Nanobody variants against a Nocardiopsaceae regulatory protein

Target, a regulatory protein from Nocardiopsaceae: MEVVVRFPVDMSAVRVRVATPPGEDRNFETGEVKQRDGKPLFVLWVTLIDGAETQQVRVRVPGPVDVAPDDLVQTTNMRLLHWDMNGKSGLSFTADSLVKIKDQAGQAGGSK

Starting nanobody, numbered sequentially along the chain: QVQLVESGGGSVQAGGSLRLSCAASGSISSFNLVAWFRQAPGKGREGVAVILRFIAKSDAVKGRFTISQDNAKNTLYLQMNSLKPEDTAMYYCAAFKPIGGLLFGGGILVKVYWGQGTQVTVSS

Backbone model:
């Protein structure tokens, strides 16, 4: 799959909350975990929150990913990728990391 | 179907500003994502700026271009400041709509609606 266009996404005004546990990003035909720069890739759903507006997106991120549902997280280098291959277009969200941060309702020290 | 029509292109001296508009024939707020792309002669199409349903924004041209959206007018804008000759290109607006279900690996298939483009030419 060839990446055609990349948009760095400004997350500074956006809260991000984990919706699903991270799962390994596997090639379903071979069962192999996909890699980026020698690290296994994970995928999870997150909720993007800006005031009253929300949107759930799936994010691909290299491991390790130590987050759980309902965690508030900080993203690093979130990108939106537009790819076009053989007449099909797709969108993917990727980040370099997702790290649990403390919120007012969160558990102290419970980043795992 | 949604039609997108760009306007506001033209010629400008380096250091100048332009504001591009993209009028949509339907509700632009119904798309998950709207964006500006550009393509210079002999180069591939590249992303300029994107809005993710009022939630997150990006510009690929750090600090010089600002994308915005007016849902009441069904119009997407690109404010371009501090223009350089390297910004000379055909500029396109685009709107994205998911067409598939969930995909493994965090990606989704989309339908892309493209405008016809508006030329921006920046002279030295």
């Amino acid at each position: 799959m060839e990446v055609v266009v990349r948009f760095p996404v400004d997350m500074s005004a956006v809260r991000v909350r984990v919706a699903t546990p991270p799962g390994e990003d596997r090639n379903f035909e071979t069962g192999e975990v996909k890699q980026r720069d020698g690290k296994p890739l994970f995928v999870l759903w997150v909720t993007l929150i800006d005031g009253a507006e929300t949107q759930q997106v799936r994010v691909r991120v290299p491991g390790p990913v130590d987050v759980a549902p309902d965690d508030l997280v900080q993203t690093t280098n979130m990108r939106l990728l537009h790819w076009d291959m053989n007449g099909k277009s797709g969108l993917s969200f990727t980040a370099d990391s997702l790290v649990k941060i403390k919120d007012q309702a969160g558990q102290a020290g419970g980043s795992k | 179907q949604v039609q997108l029509v760009e306007s506001g292109g033209g010629s400008v001296q380096a250091g100048g500003s332009l504001r591009l508009s993209c009028a949509a024939s339907g509700s632009i707020s119904s798309f998950n994502l709207v964006a500006w792309f550009r393509q210079a002669p002999g180069k591939g199409r590249e992303g300029v700026a994107v809005i993710l349903r009022f939630i997150a924004k990006s510009d690929a041209v750090k600090g010089r271009f600002t994308i915005s959206q007016d849902n009441a007018k069904n119009t997407l804008y690109l404010q371009m400041n501090s223009l350089k000759p390297e910004d000379t290109a055909m500029y396109y607006c685009a709107a994205f709509k998911p067409i598939g279900g969930l995909l493994f690996g965090g990606g989704i298939l989309v339908k892309v609606y493209w405008g016809q483009g508006t030329q921006v030419t920046v002279s030295s």

All structures and binding effects here are computed estimates that still need testing by experiment.

1. With Leu109→Glu and Val112→Thr in CDR3, the variant outperforms the starting nanobody in silico. Glu109 rests against target Lys88, as the leucine did. Thr112 hydrogen-bonds to target His82 and Ser89, which valine only grazed, so its hydroxyl plausibly contributes. Both edits enter the running best.

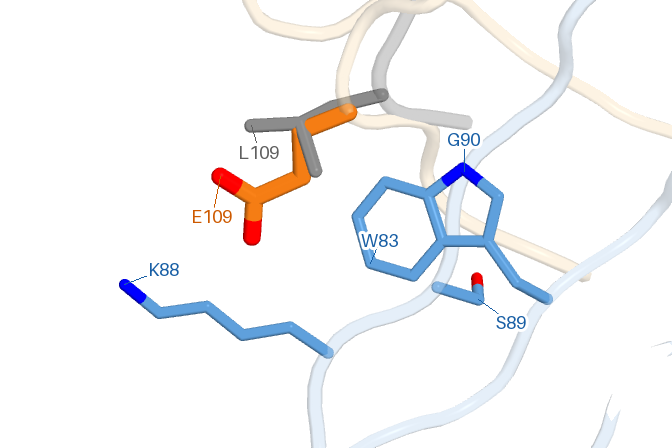
Leu109→Glu near target Lys88 and Ser89, with the old side chain gray, the new one orange and target residues blue. These views use one predicted model apiece and draw its polar contacts as dashes; some don't hold up in repeat predictions, and the text doesn't count them.

2. Arg53→Ile, Ile55→Lys, Ser58→Ala and Gly106→His leave predicted binding essentially unchanged. Ile53 gains packing on target Leu48, Asp50 and Gln55, Ala58 on target Pro8 and Val9, and His106 on target Glu2 and Trp83. Lys55, however, gives up the isoleucine's broad contact, including target Val14. Gains and losses may cancel, and the edits are dropped.

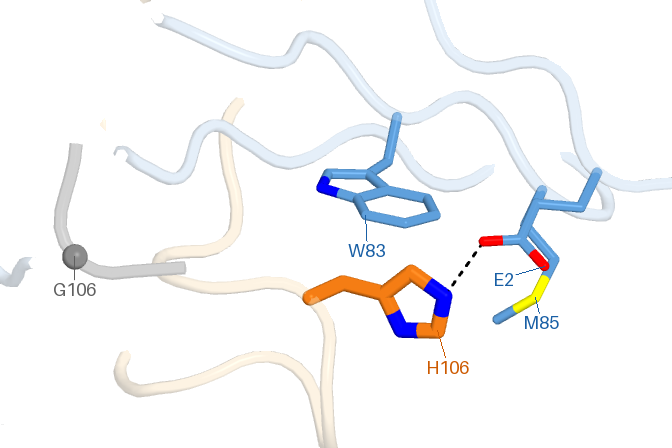
Gly106→His near target Glu2, Trp83 and Met85, with the old binder laid onto the new pose.

3. The variant carrying Leu52→Tyr, Ser58→Lys and Ile108→Phe scores level with the running best and is set aside. Tyr52 trades target Gln55 for Leu80, and Phe108 adds packing on target Leu91. Lys58 finds no steady partner, and binder Lys57 loses its backbone hydrogen bond to target Asp10, perhaps offsetting the new contacts.

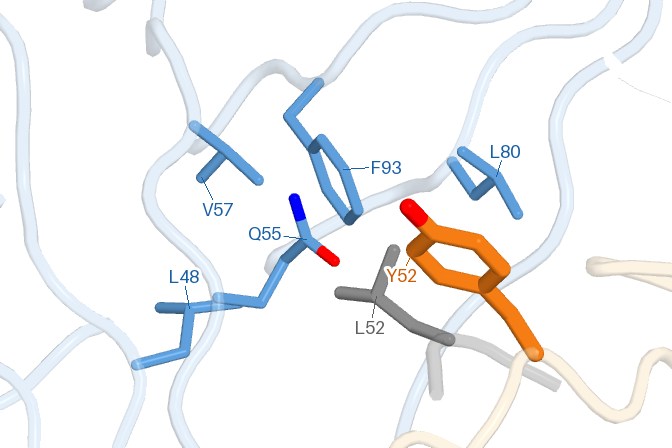
Leu52→Tyr beside target Gln55, Leu80 and Phe93.

4. Ile55→Phe, Gly105→Ser and Gly107→Val improve predicted binding. In CDR2, Phe55 keeps target Val14 and Asp50 and reaches Leu48, a hydrophobic partner suited to its ring. In CDR3, Ser105 hydrogen-bonds to target Asp25, while Val107 packs against target Trp83, Gly90, Leu91 and Ser92, where glycine offered little. Added nonpolar burial probably helps, although no edit is isolated. All three are carried forward.

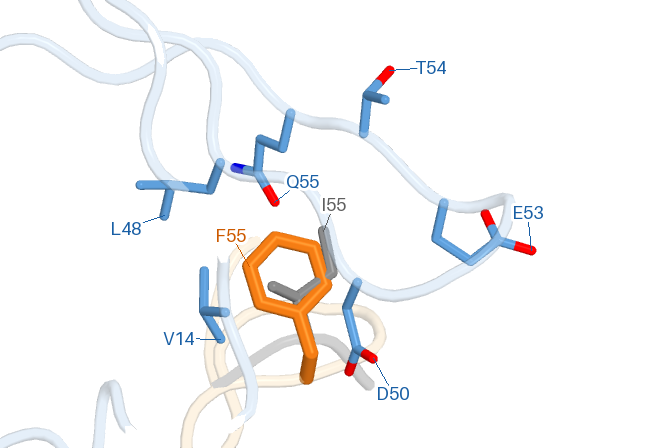
Ile55→Phe among target Val14, Leu48, Asp50 and Gln55.

5. With Arg53→Val and Phe96→Trp, the variant scores far below the running best. Binder position 53 has no steady contact before or after. Trp96 retains target His82 and Leu91 and adds a hydrogen bond to the histidine, but binder Val107 loses target Leu91 and Ser92. The larger indole may crowd the CDR3 packing. Neither edit is kept.

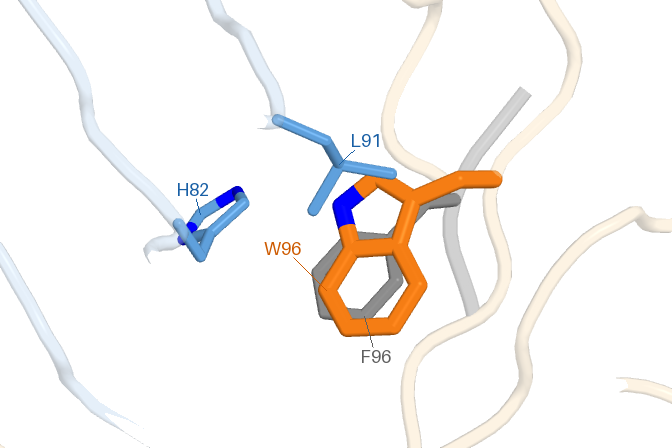
Phe96→Trp against target His82 and Leu91.

6. Leu33→Ile, Leu52→Tyr, Ala56→Leu and Phe96→Ile together outperform the running best in silico. Tyr52 extends the leucine's contact with target Phe93 to Gln55 and Val57. Ile33 keeps target Leu91 but releases Leu80, and Leu56 makes no steady contact. Ile96 preserves the phenylalanine's partners, while binder Ile108 and Thr112 gain packing on target Leu91 and His82, respectively. A smaller residue at 96 may let these neighbors settle closer. This variant becomes the running best.

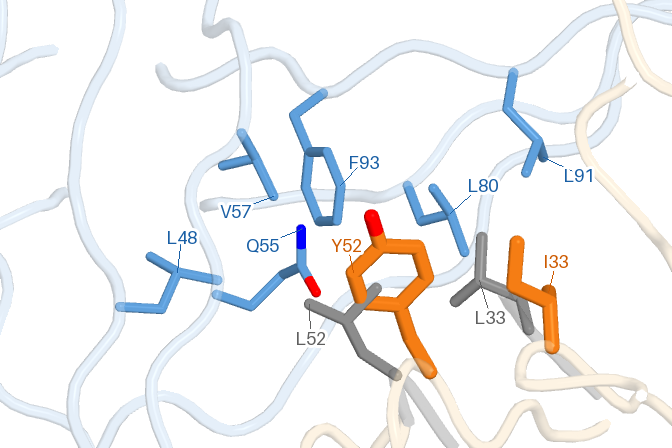
Leu52→Tyr and Leu33→Ile with target Gln55, Val57, Leu80, Leu91 and Phe93.

7. Combining Ile33→Tyr, Gly106→Gln, Glu109→His and Val110→Ser reduces predicted binding. Tyr33 touches more of the target and His109 reaches target Trp83, while Gln106 makes only glancing contact. Ser110 keeps the backbone pairing with target Ser89 but loses the valine's packing along Ser89, Gly90 and Leu91. That loss may matter, though the whole pose also shifts. The edits are discarded.

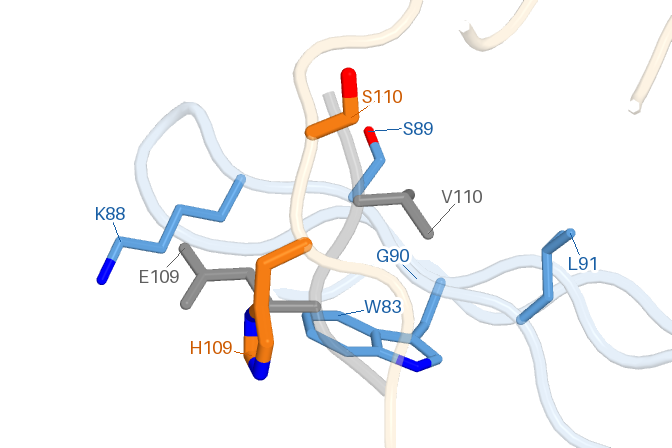
Val110→Ser and Glu109→His near target Trp83, Ser89, Gly90 and Leu91.

8. The Arg53→Asn, Leu56→Tyr and Ile108→Leu variant underperforms in silico and is not retained. Asn53 gains a hydrogen bond to target Gln55, and Tyr56 stays unengaged. Leu108 holds the backbone bond to target Leu91 but no longer packs on it. A β-branched residue may suit this strand pairing better, but such small contact changes leave the cause uncertain.

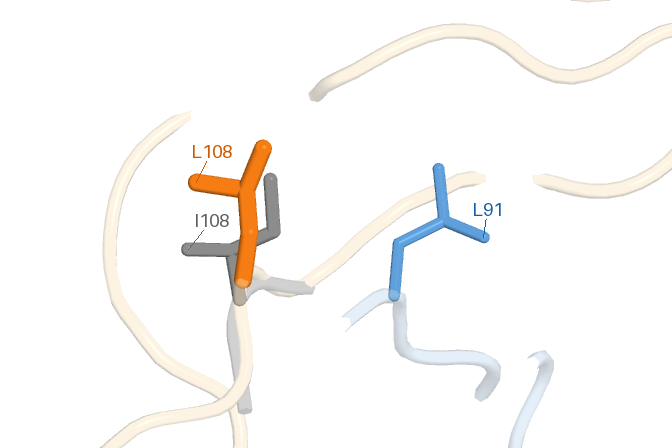
Ile108→Leu beside target Leu91.

9. Predicted binding is about the same after Arg53→Asn and Leu102→Gly, so the running best stands. Asn53 again bonds to target Gln55, and Gly102 removes a side chain that only brushed target Arg58. Binder Ile108 loses its Leu91 packing here too, suggesting that neither this loss nor Asn53 alone explains variant 8.

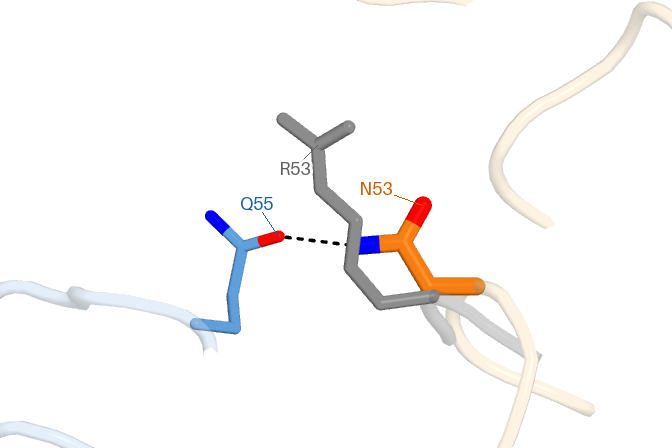
Arg53→Asn beside target Gln55.

10. Leu103→Gly, Phe104→Val and Ile108→Tyr score below the running best. The two smaller residues abandon target Trp83, Met85 and Lys88, and binder Ser105 loses its bond to target Asp25. Tyr108 keeps its backbone bond but packs on target Trp45 instead of Leu91. Trimming two neighboring hydrophobic residues may loosen the loop. None is carried forward.

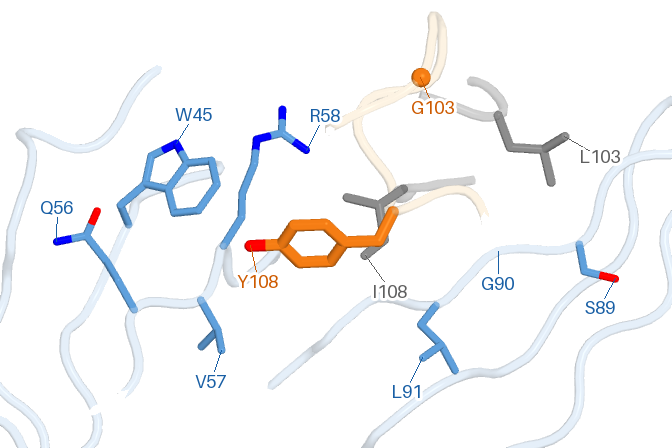
Ile108→Tyr and Leu103→Gly with target Trp45, Arg58 and Leu91.

11. With Asp59→Leu and Val107→Leu, the variant scores on a par with the running best and is not adopted. Leu59 keeps the backbone bond to target Pro8 and adds packing on Val9 and Asp10. Leu107 retains target Trp83 and Gly90 but loses Leu91 and Ser92, while binder Leu103 and Phe104 also shed contacts. Better CDR2 packing may compensate for the CDR3 losses.

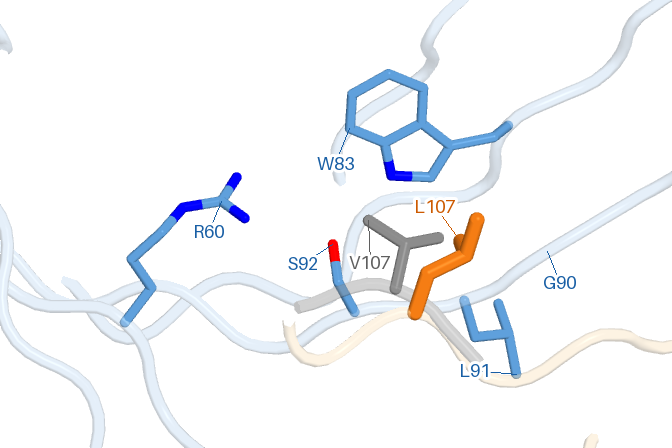
Val107→Leu near target Trp83, Gly90, Leu91 and Ser92.

12. After Tyr52→Met, Phe104→Leu and Val110→Leu, predicted binding is sharply reduced. Met52 retains only target Phe93, Leu104 moves from target Trp83 and Met85 to Trp45, and the bond from binder Ser105 to target Asp25 disappears. Leu110 keeps all the valine's contacts. Weakening both loops at once may be costly, but the contacts do not fully account for so large a drop. The running best stays.

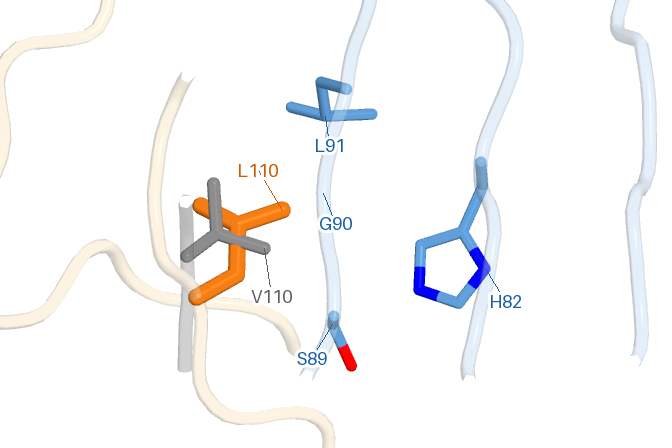
Val110→Leu along target Ser89, Gly90 and Leu91.

13. Phe55→Met, Leu103→Pro, Gly106→Tyr and Glu109→Asn make no appreciable difference in silico and are left out. Met55 loses target Val14 but spreads toward Glu53 and Gln55, while Asn109 remains peripheral. Binder positions 103 and 104 let go of target Trp83, Met85 and Lys88. Tyr106 may make up for this by packing on target Val43, Arg58 and Ser92 and hydrogen-bonding to Arg60.

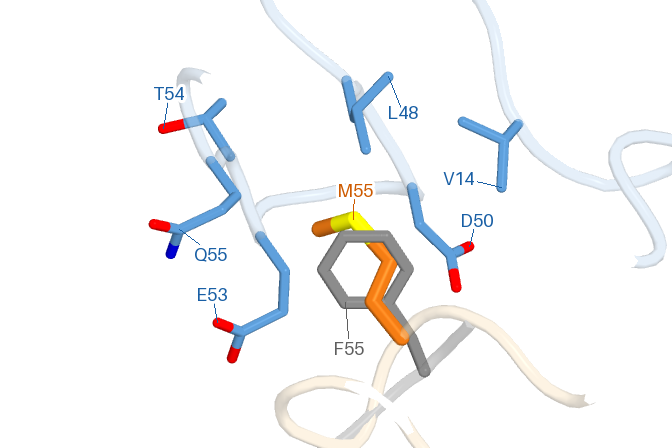
Phe55→Met among target Val14, Leu48, Asp50, Glu53 and Gln55.

14. The Asp59→Phe and Ile96→Val variant matches the running best in silico without replacing it. Phe59 loses the backbone bond to target Pro8, and the shorter Val96 keeps target Leu91 but not His82. Both losses appear tolerable, perhaps because binder Leu56 and Ser58 now pack on target Val9.

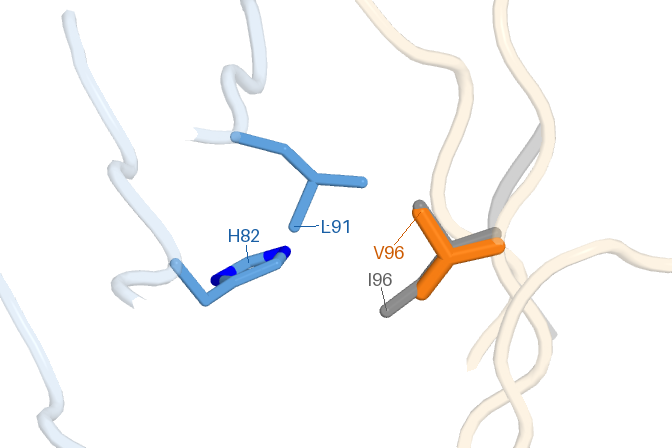
Ile96→Val near target His82 and Leu91.

15. Val34→Leu, Leu102→Gly and Glu109→Asp underperform in silico and are dropped. Neither Leu34 nor Gly102 holds a target contact, and Asp109, like the glutamate, only skims the surface. Binder Leu103 and Phe104 lose packing, but they also do so in variant 11, so the contacts give no clear explanation. An effect of Leu34 on the nanobody's own core is possible.

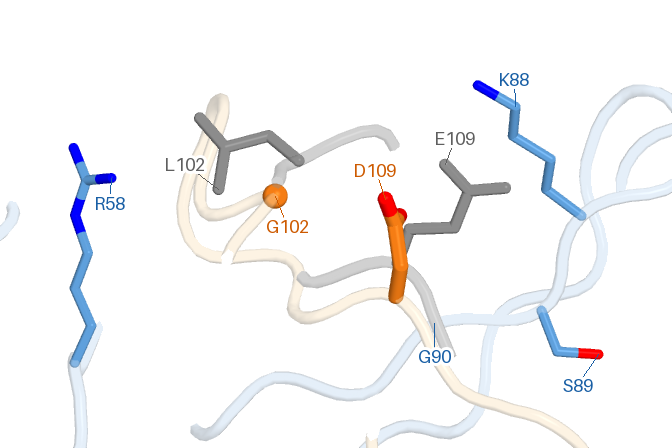
Glu109→Asp and Leu102→Gly with target Arg58, Lys88, Ser89 and Gly90.

16. With Arg53→Tyr, Ser58→Asn, Ile96→Leu and Phe104→Met, predicted binding is effectively unchanged. Leu96 keeps target His82 and Leu91, consistent with a site that accepts several aliphatic shapes. Tyr53 gains target Gln55, whereas Asn58 leaves target Phe7 and Met104 leaves target Trp83 and Met85. These exchanges may balance, and the edits are not kept.

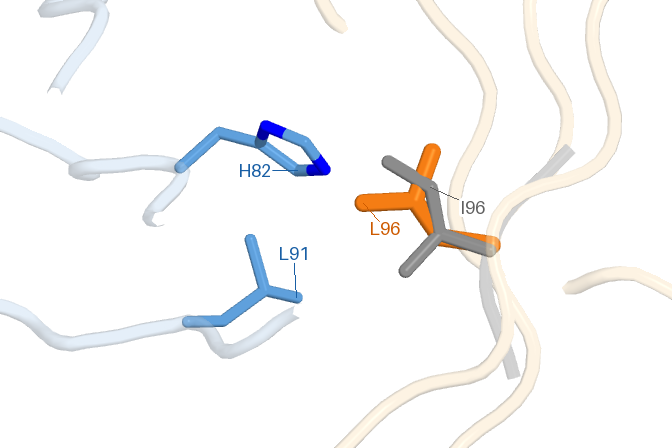
Ile96→Leu against target His82 and Leu91.

The best design overall is variant 6, which also carries the edits of variants 1 and 4. It scores far above the starting nanobody, with a predicted interface of moderate confidence.

Final sequence: QVQLVESGGGSVQAGGSLRLSCAASGSISSFNIVAWFRQAPGKGREGVAVIYRFFLKSDAVKGRFTISQDNAKNTLYLQMNSLKPEDTAMYYCAAIKPIGGLLFSGVIEVKTYWGQGTQVTVSS

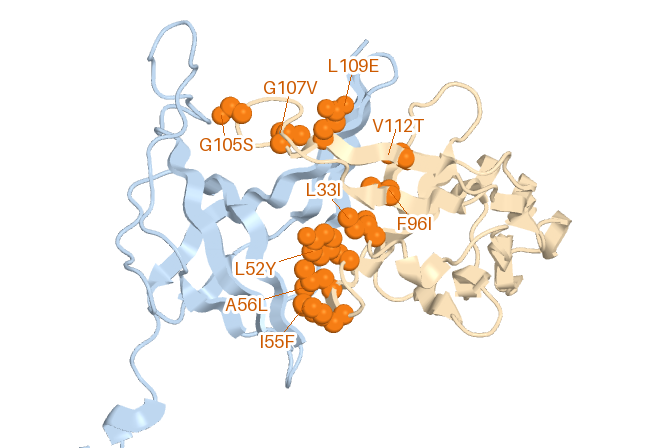
The final complex, with the target pale blue, the binder pale orange and side chains that differ from the start as orange spheres.

The predictions favor a binder that pairs its CDR3 backbone with the target's Ser89–Leu91 strand through positions 108 and 110, while covering the nearby nonpolar surface. Hydrophobic residues suit this stretch, with Val107, Ile108 and Val110 in the best design. A modest aliphatic residue at 96 fits against target His82 and Leu91, and small hydroxyl side chains at 105 and 112 can bond to target Asp25 and to His82 and Ser89, respectively.

Elsewhere, the models favor Tyr52 over target Val57 and Phe93, a hydrophobic residue at 55 beside target Leu48, and nonpolar cover of target Phe7 by binder Ala35, Phe37 and Val50. Binder positions 53, 58 and 59 appear more permissive. The changes to treat warily are tryptophan at 96, replacing Val110, and shrinking 103 and 104 together, although each is seen only alongside other edits.